Mutations in a minibinder against TsaE

The target was the tRNA threonylcarbamoyladenosine biosynthesis protein TsaE from Clostridia.

Target sequence: MEIIFETQSVEQTEKLGASLGKLLFEGDFLALTGDLGAGKTAFTRGIARGLGMDELITSPTFTIINEYHDPVALAHMDAYRLKSLEELENIGFDDYLQGFIVVMEWADKVKEMLPTDVLWIDFTVLEDGRRRIRFTSDSPHYDKMIGELSK

Starting binder sequence: QPYRFLPKELTPEELEEREIYEHLFRELEEAARELEEYKRDGNEKYAREPRREIEIIIRAIEENLEEMRRLFSPEDIEYILETMERLRQ

Backbone model:
Amino acid sequence: MEIIFETQSVEQTEKLGASLGKLLFEGDFLALTGDLGAGKTAFTRGIARGLGMDELITSPTFTIINEYHDPVALAHMDAYRLKSLEELENIGFDDYLQGFIVVMEWADKVKEMLPTDVLWIDFTVLEDGRRRIRFTSDSPHYDKMIGELSK
Amino acid sequence: QPYRFLPKELTPEELEEREIYEHLFRELEEAARELEEYKRDGNEKYAREPRREIEIIIRAIEENLEEMRRLFSPEDIEYILETMERLRQ
Repeated sequence: MEIIFETQSVEQTEKLGASLGKLLFEGDFLALTGDLGAGKTAFTRGIARGLGMDELITSPTFTIINEYHDPVALAHMDAYRLKSLEELENIGFDDYLQGFIVVMEWADKVKEMLPTDVLWIDFTVLEDGRRRIRFTSDSPHYDKMIGELSK
Repeated sequence: QPYRFLPKELTPEELEEREIYEHLFRELEEAARELEEYKRDGNEKYAREPRREIEIIIRAIEENLEEMRRLFSPEDIEYILETMERLRQ
């Protein structure tokens, strides 16, 4: 299933993220891809708001994984600087696949390590400055979720 | 417009390290653009988050500044520091 949204502002991108966040449960995996500066950070802040989090979401570029625990367990990950799958294994990636909602930026770099079923979210900057946000799933679970998002 | 970093002769490992800091600076630029968009639109309540992202990124750059001086030209470092000072206001 594929659903595409276009946003005209940072606020619209954050609101879309918040709508998705309200639908997430532990064990959900969001794989973010696409252009730098295309709204992945704003979208992730939106997700946190939709989950009801008061903590600030910050870049995990150096830490690779940032954990947030209140009111739900969220793992915000960035695969940009990973050099190998062994690096990801050594930091305990598999432990986050149960009990956490995972948001991973640059997830295409480690595609073979991801769960079989993930929600792919691609971000593109359009020529007029709008953002295109493309949701892709091959899972009945995520198909239902993004179907609810489009209502 | 994104700032263009000057080329420098670096080992492959040093280039990988440099790319992480370039990425971090791009995140700073993005947060700055988001802050300006919210301020221009009168959405000050949403401006709080990009403002804090800016603060956190600036601290990360400051904590790694000695390594960054090895990886970037003096001109690039000066631009980064001037950008950080402007955004602190």

All structures and binding outcomes described here were computed, and none was confirmed by experiment.

In the first trial, Glu49Gly was predicted to strengthen binding greatly. Glu49, in the binder's second helix, had rested against target Arg45 and Leu56 and formed salt bridges with target Arg45 and Arg49. Glycine gave up nearly all of this, but binder Pro50 now met target Arg45, and binder Tyr46 reached target Glu14. Removing the side chain may have let the helix settle closer, outweighing both the lost salt bridges and a new approach of binder Lys45 to the like-charged target Arg49. This variant became the working design.

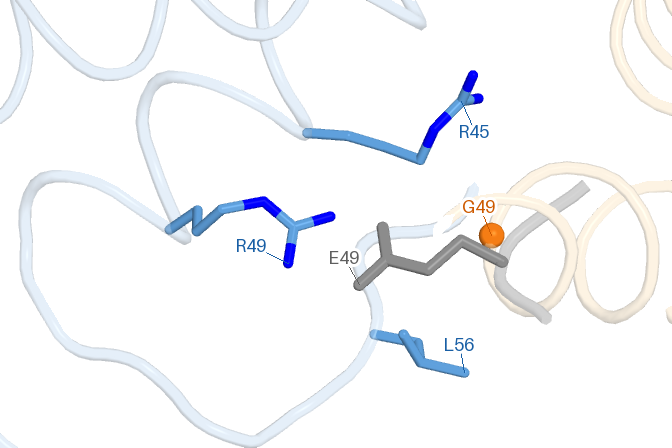
Glu49Gly beside target Arg45, Arg49 and Leu56, with the old side chain in gray, the new residue in orange and target residues in blue. Each close-up shows one of several predicted models, with close polar atoms joined by dashes; the description keeps to bonds found in a majority of the models.

With Arg48Tyr in trial 2, predicted affinity was much lower than for the working design. Arg48, also in the binder's second helix, had only grazed target Leu56, whereas the tyrosine packed against it. Elsewhere, binder Tyr38 lost a hydrogen bond to the backbone of target Glu11, although some like-charge pairings disappeared too. These mixed changes did not readily explain so large a loss, and Arg48 was retained.

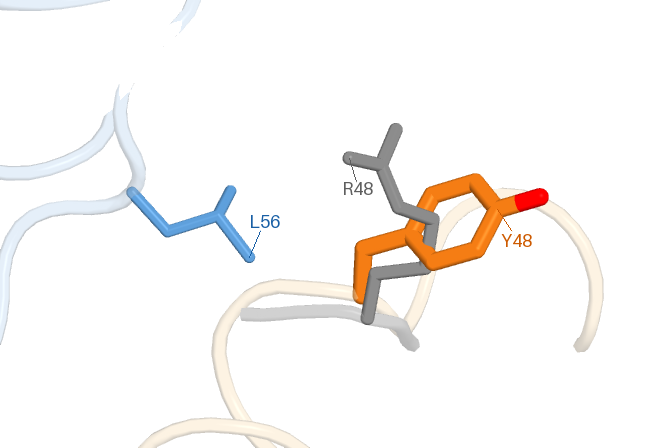
Arg48Tyr beside target Leu56.

Trial 3 introduced Glu34Tyr, which was predicted to diminish binding sharply. In the binder's first helix, Glu34 had lain against target Val10 and formed a salt bridge with target Arg45. Tyrosine kept the Val10 contact and added target Ala42, while binder Arg33 gained a hydrogen bond to the backbone of target Gly37. A neutral ring cannot supply the charge pairing, which was probably worth more than these additions. The mutation was discarded.

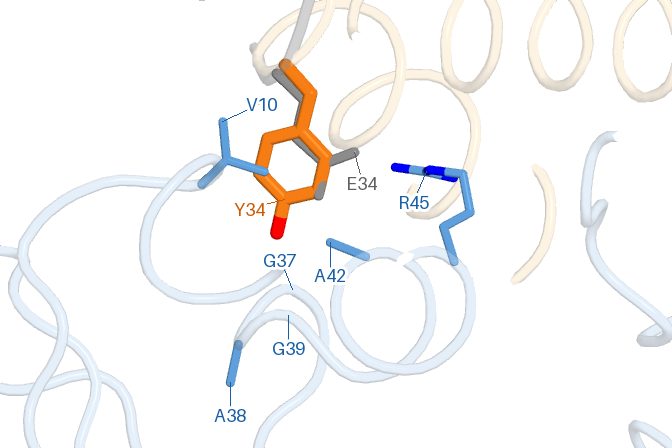
Glu34Tyr with target Val10, Gly37, Ala42 and Arg45.

Predicted binding was much weaker with Glu37Lys/Lys45Arg in trial 4. Binder Glu37, in the first helix, had touched target Ser9 and Val10 and accepted a hydrogen bond from the Val10 backbone. Lysine, whose charged amine cannot accept such a bond, kept only the Val10 packing. Arginine at binder position 45, in the second helix, left a positive charge near target Arg49, as before. The contacts pointed to position 37 as the likelier cause, but the mutations were not tested separately. Neither was kept.

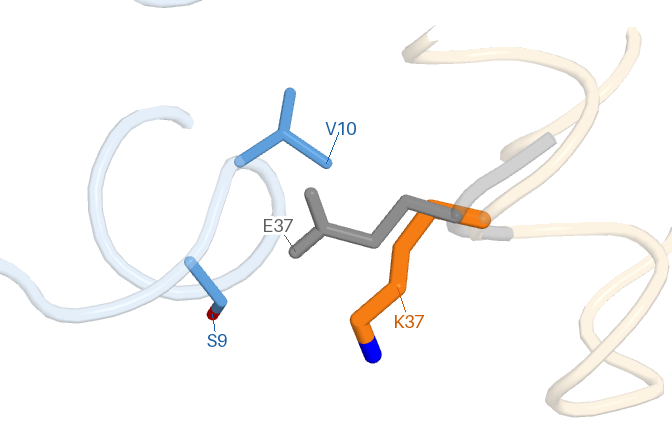
Glu37Lys beside target Ser9 and Val10.

In trial 5, Asn43Arg was predicted to weaken binding. The asparagine, in the loop between the binder's first and second helices, had scarcely reached target Glu11, while arginine lay against it and formed a salt bridge. However, binder Tyr38 lost its hydrogen bond to the Glu11 backbone and its packing against target Glu14. The long side chain may have gained its charge partner by disturbing the neighboring fit, and the working design kept Asn43.

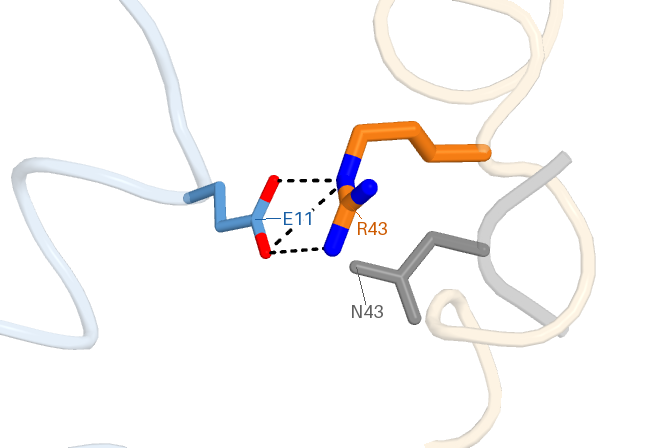
Asn43Arg beside target Glu11.

His23Trp, in trial 6, was predicted to be severely damaging. From the binder's first helix, His23 had contacted target Tyr80 and Trp106. Tryptophan touched target Leu36, Thr61, Asp78 and Tyr80 but no longer Trp106. Binder Glu27 lost its hydrogen bonds to target Ser59 and Thr61, and binder Ile20 came away from target Phe62. The bulky indole apparently displaced this part of the helix, and new contacts from binder Glu53 to target Ser59 and binder Ala60 to target Phe62 did not compensate. The mutation was dropped.

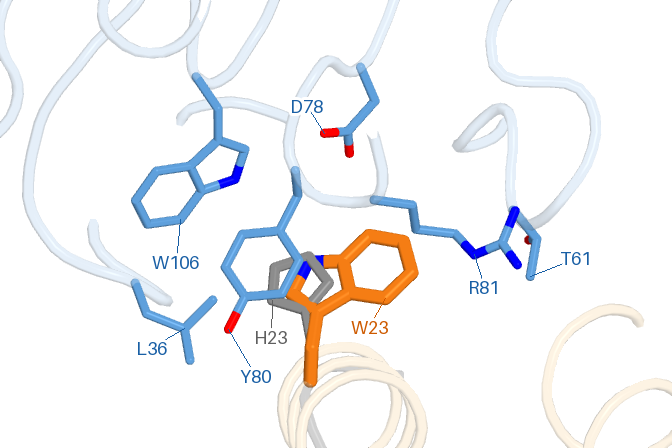
His23Trp among target Leu36, Thr61, Asp78, Tyr80 and Trp106.

Trial 7 tested His23Tyr/Lys45Glu, and predicted affinity was higher. Binder Tyr23 preserved the histidine's contacts with target Tyr80 and Trp106, extended them to target Leu36, Thr61 and Asp78, and hydrogen bonded to Asp78 and Trp106. A single ring tipped with a hydroxyl seemed well suited to this partly aromatic, partly polar site. At binder position 45, glutamate replaced the repulsion from target Arg49 with a salt bridge. Among other shifts, binder Leu24 reached target Thr61, binder Arg48 settled against target Leu56, and binder Glu53 traded contact with target Thr58 for a hydrogen bond to target Ser59. Either mutation could have contributed to the gain, and both joined Gly49 in the working design.

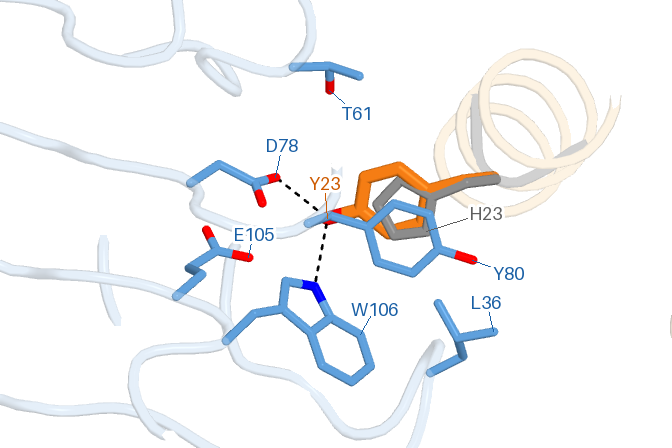
His23Tyr among target Leu36, Thr61, Asp78, Tyr80 and Trp106.

In trial 8, Glu27Tyr was predicted to diminish binding. Binder Glu27, in the first helix, had hydrogen bonded to target Ser59 and Thr61 despite lying near the acidic target residues Asp78 and Glu105. Tyrosine removed that repulsion, packed against target Leu36 and Ser59, and bonded instead to target Thr41 and Glu105. The original hydrogen bonds appeared to matter more than relief of the charge conflict, so far as the contacts showed. Glu27 stayed.

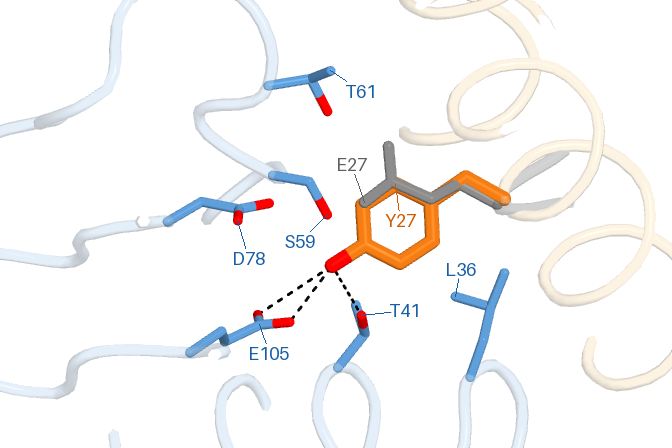
Glu27Tyr with target Leu36, Thr41, Ser59, Thr61, Asp78 and Glu105.

Ile56Val was predicted to be tolerated in trial 9, with no clear gain or loss. Both side chains reached from the binder's second helix to target Thr58, suggesting that the smaller branched residue was enough for this contact. The working design kept isoleucine.

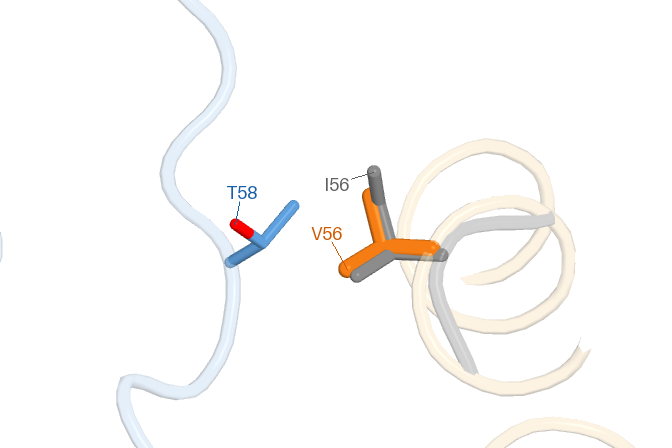
Ile56Val beside target Thr58.

Trial 10 combined Tyr38Leu/Glu53Arg, and predicted binding was far weaker. In the binder's first helix, Tyr38 had packed against target Val10 and Glu11 and hydrogen bonded to target Glu14 and the Val10 backbone. In the second, Glu53 had bonded to the side chain and backbone of target Ser59. The mutant could not be placed reliably on the target, so its contacts were unknown. Leucine lacks the ring and hydroxyl, and arginine reverses the charge and donates hydrogen bonds where glutamate accepts them, so either could have been responsible. Both were discarded.

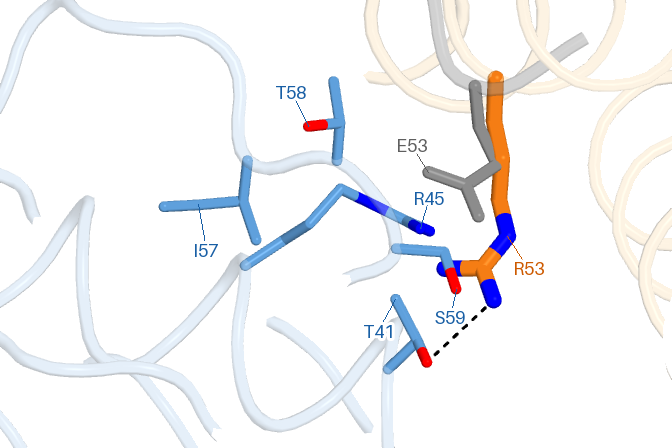
Glu53Arg with target Thr41, Arg45, Ile57, Thr58 and Ser59.

Glu16Trp left predicted affinity essentially unchanged in trial 11. Glu16, early in the binder's first helix, had only brushed target Lys83, whereas tryptophan lay against target Arg81 and Lys83. Packing against these long, flexible side chains, probably at the rim of the interface, seemed to add little. The mutation was not adopted.

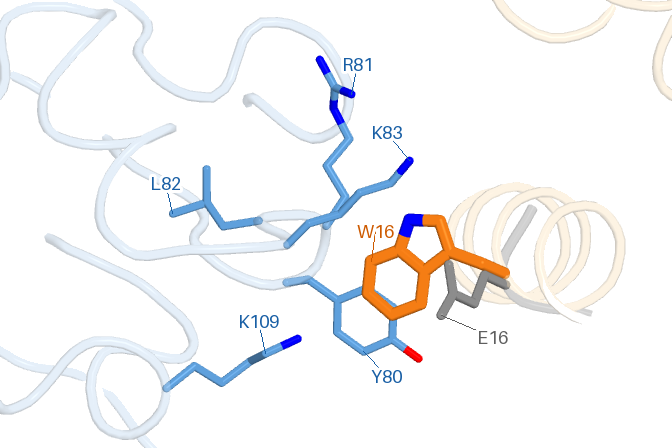
Glu16Trp near target Tyr80, Arg81, Leu82, Lys83 and Lys109.

In trial 12, Glu16Trp/Arg26His was predicted to be tolerated without benefit. Tryptophan again met target Arg81 and Lys83. Binder Arg26, in the first helix, had no consistent partner in the working design, while histidine touched target Leu36. This extra contact also appeared to count for little, and the pair was set aside.

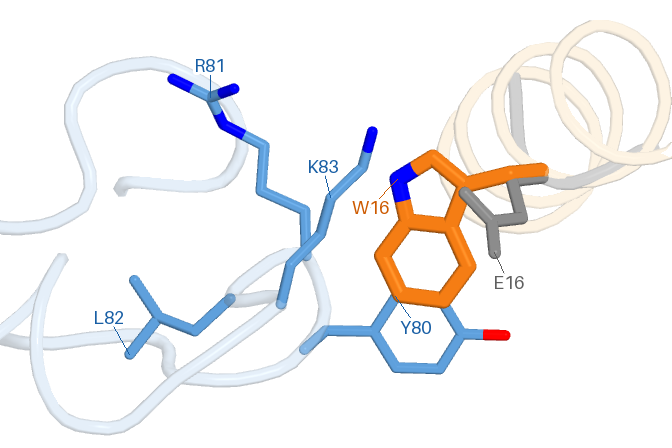
Glu16Trp near target Tyr80, Arg81, Leu82 and Lys83.

Predicted binding stayed about the same with Leu35Tyr/Ile56Val in trial 13. Neither leucine nor tyrosine at position 35, in the binder's first helix, engaged the target consistently, and valine maintained the isoleucine's contact with target Thr58. The unchanged contacts fitted the neutral outcome, and neither mutation was carried forward.

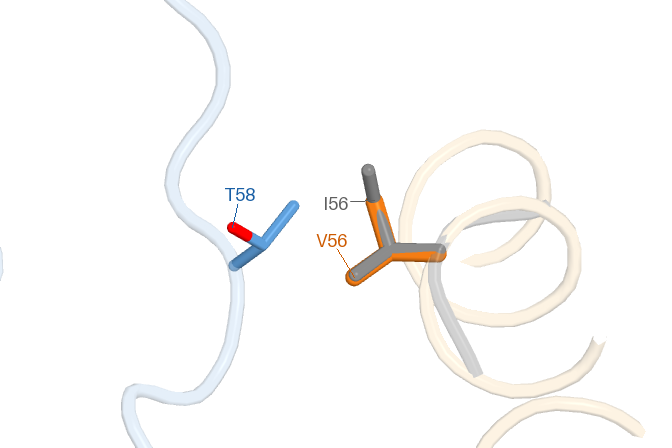
Ile56Val next to target Thr58.

Trial 14 paired Gln1Gly/Glu16Trp, with little effect on predicted affinity. The binder's first residue, in its terminal loop, had no lasting target contact in either form. Binder Trp16 once more replaced a glancing contact with packing against target Arg81 and Lys83, apparently to no advantage. The working design was unchanged.

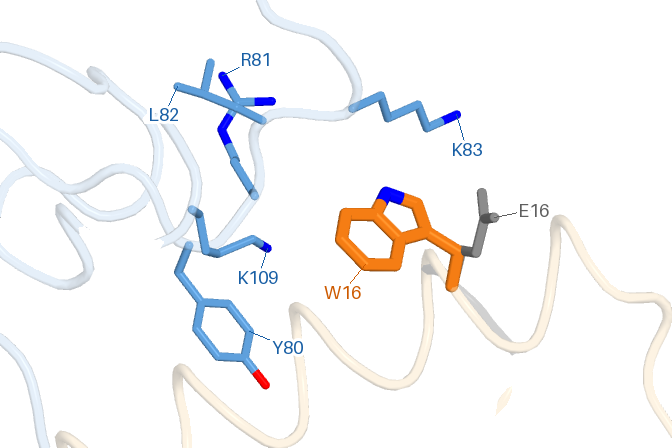
Glu16Trp with target Tyr80, Arg81, Leu82, Lys83 and Lys109.

Arg52Lys, in trial 15, was predicted neither to strengthen nor to weaken binding appreciably. Arg52, in the binder's second helix, had rested on target Leu56, and lysine touched both that residue and target Thr58. Each offers a long aliphatic stem ending in a positive charge, which probably made them interchangeable here. Arginine was retained.

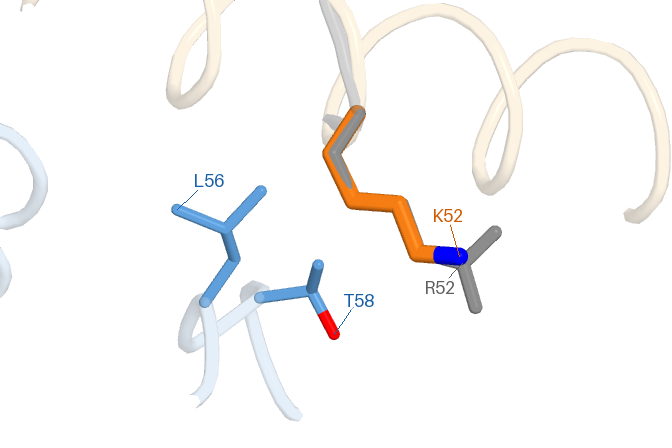
Arg52Lys beside target Leu56 and Thr58.

For Glu45Gln/Ile56Val in trial 16, predicted affinity was similar to that of the working design. Binder Val56 still touched target Thr58, but Gln45 lost the salt bridge to target Arg49 and found no steady partner. Meanwhile, binder Tyr38 regained packing against target Glu14, binder Asn43 hydrogen bonded to target Glu11, and binder Asp41 no longer lay close to that like charge. Since Ile56Val alone had been neutral, the salt bridge seemed dispensable, or else was offset by these adjustments. The pair was not kept.

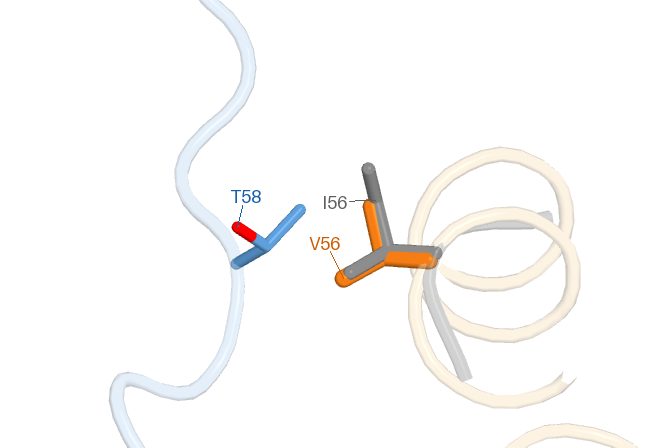
Ile56Val with target Thr58.

In trial 17, Glu45Asp/Arg52Lys was predicted to be tolerated, with no net change. The shorter acid at binder position 45 still formed the salt bridge with target Arg49, and binder Lys52 again added target Thr58 to the Leu56 contact. Binder Arg48 came near the like-charged target Arg49 at no evident cost. Both mutations conserved charge and existing contacts, a likely reason for the result, and neither was adopted.

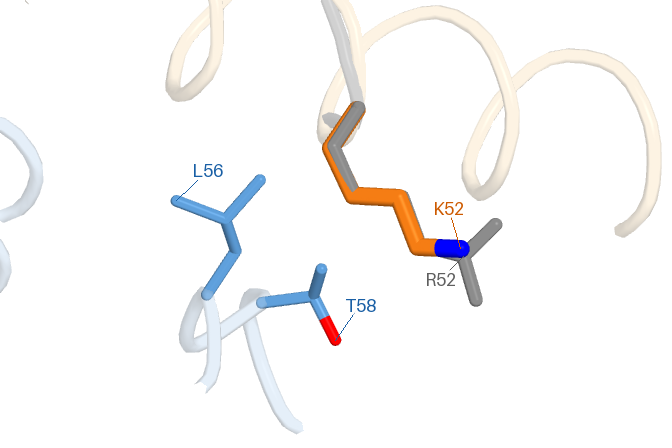
Arg52Lys with target Leu56 and Thr58.

Trial 18 tested Gln1Gly alone, and predicted binding was about as strong as before. Neither residue made steady contact with the target, so the side chain at the binder's amino terminus appeared unimportant to the interface. Gln1 remained.

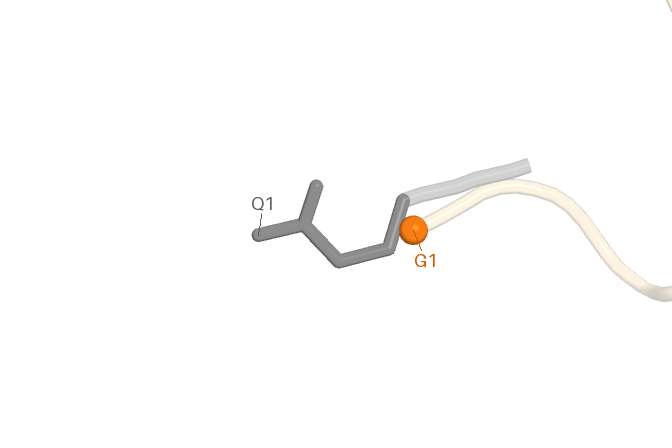
Gln1Gly, with no target residue near enough to be shown.

Leu35Tyr on its own, in trial 19, made no appreciable difference to predicted affinity. This binder position again lacked a stable target partner before and after mutation, which probably explained why the larger ring had so little effect. Leu35 was kept.

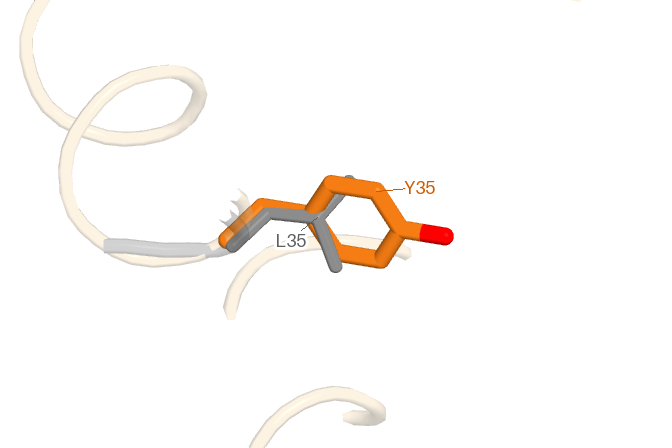
Leu35Tyr, with no target residue close enough to appear.

The best design overall was the one from trial 7, carrying His23Tyr/Lys45Glu/Glu49Gly. Its predicted binding was much stronger than that of the starting design, and its interface was modelled with confidence.

Final binder sequence: QPYRFLPKELTPEELEEREIYEYLFRELEEAARELEEYKRDGNEEYARGPRREIEIIIRAIEENLEEMRRLFSPEDIEYILETMERLRQ

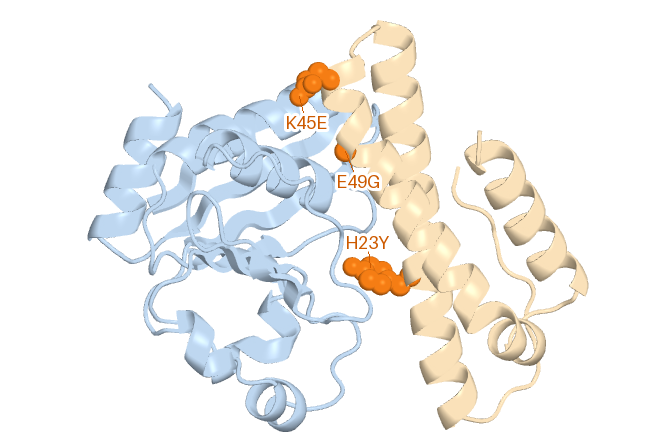
The final complex, with the target in pale blue, the binder in pale orange and the side chains that differ from the start as orange spheres.

Taken together, the predictions favored a first helix that combined packing with well-placed polar groups. This meant tyrosine at binder position 23, bonding to target Asp78 and Trp106, and glutamates at positions 27, 34 and 37, facing target Ser59 and Thr61, Arg45, and the Val10 backbone, respectively. Binder Tyr38 supplied a ring and hydroxyl near target Val10 and Glu14, while binder Ile20, Tyr21 and Leu24, which were never varied, covered target Phe62. On the second helix, the predictions favored glycine at position 49, the clearest single gain, and a hydrogen bond acceptor at position 53 for target Ser59. Glutamate, aspartate or glutamine served at binder position 45, arginine or lysine at 52, and isoleucine or valine at 56. The evidence for Tyr23 and for positions 37, 38, 45 and 53 came only from paired mutations.

The predictions disfavored tryptophan at binder position 23, tyrosine at 27, 34 or 48, arginine at 43, and the pairs Glu37Lys/Lys45Arg and Tyr38Leu/Glu53Arg. The changes tried at positions 1, 16, 26 and 35 offered no clear benefit. Overall, the predictions favored a close fit that preserved the first helix's main hydrogen bonds and its salt bridge over added bulk that gained contacts at their expense.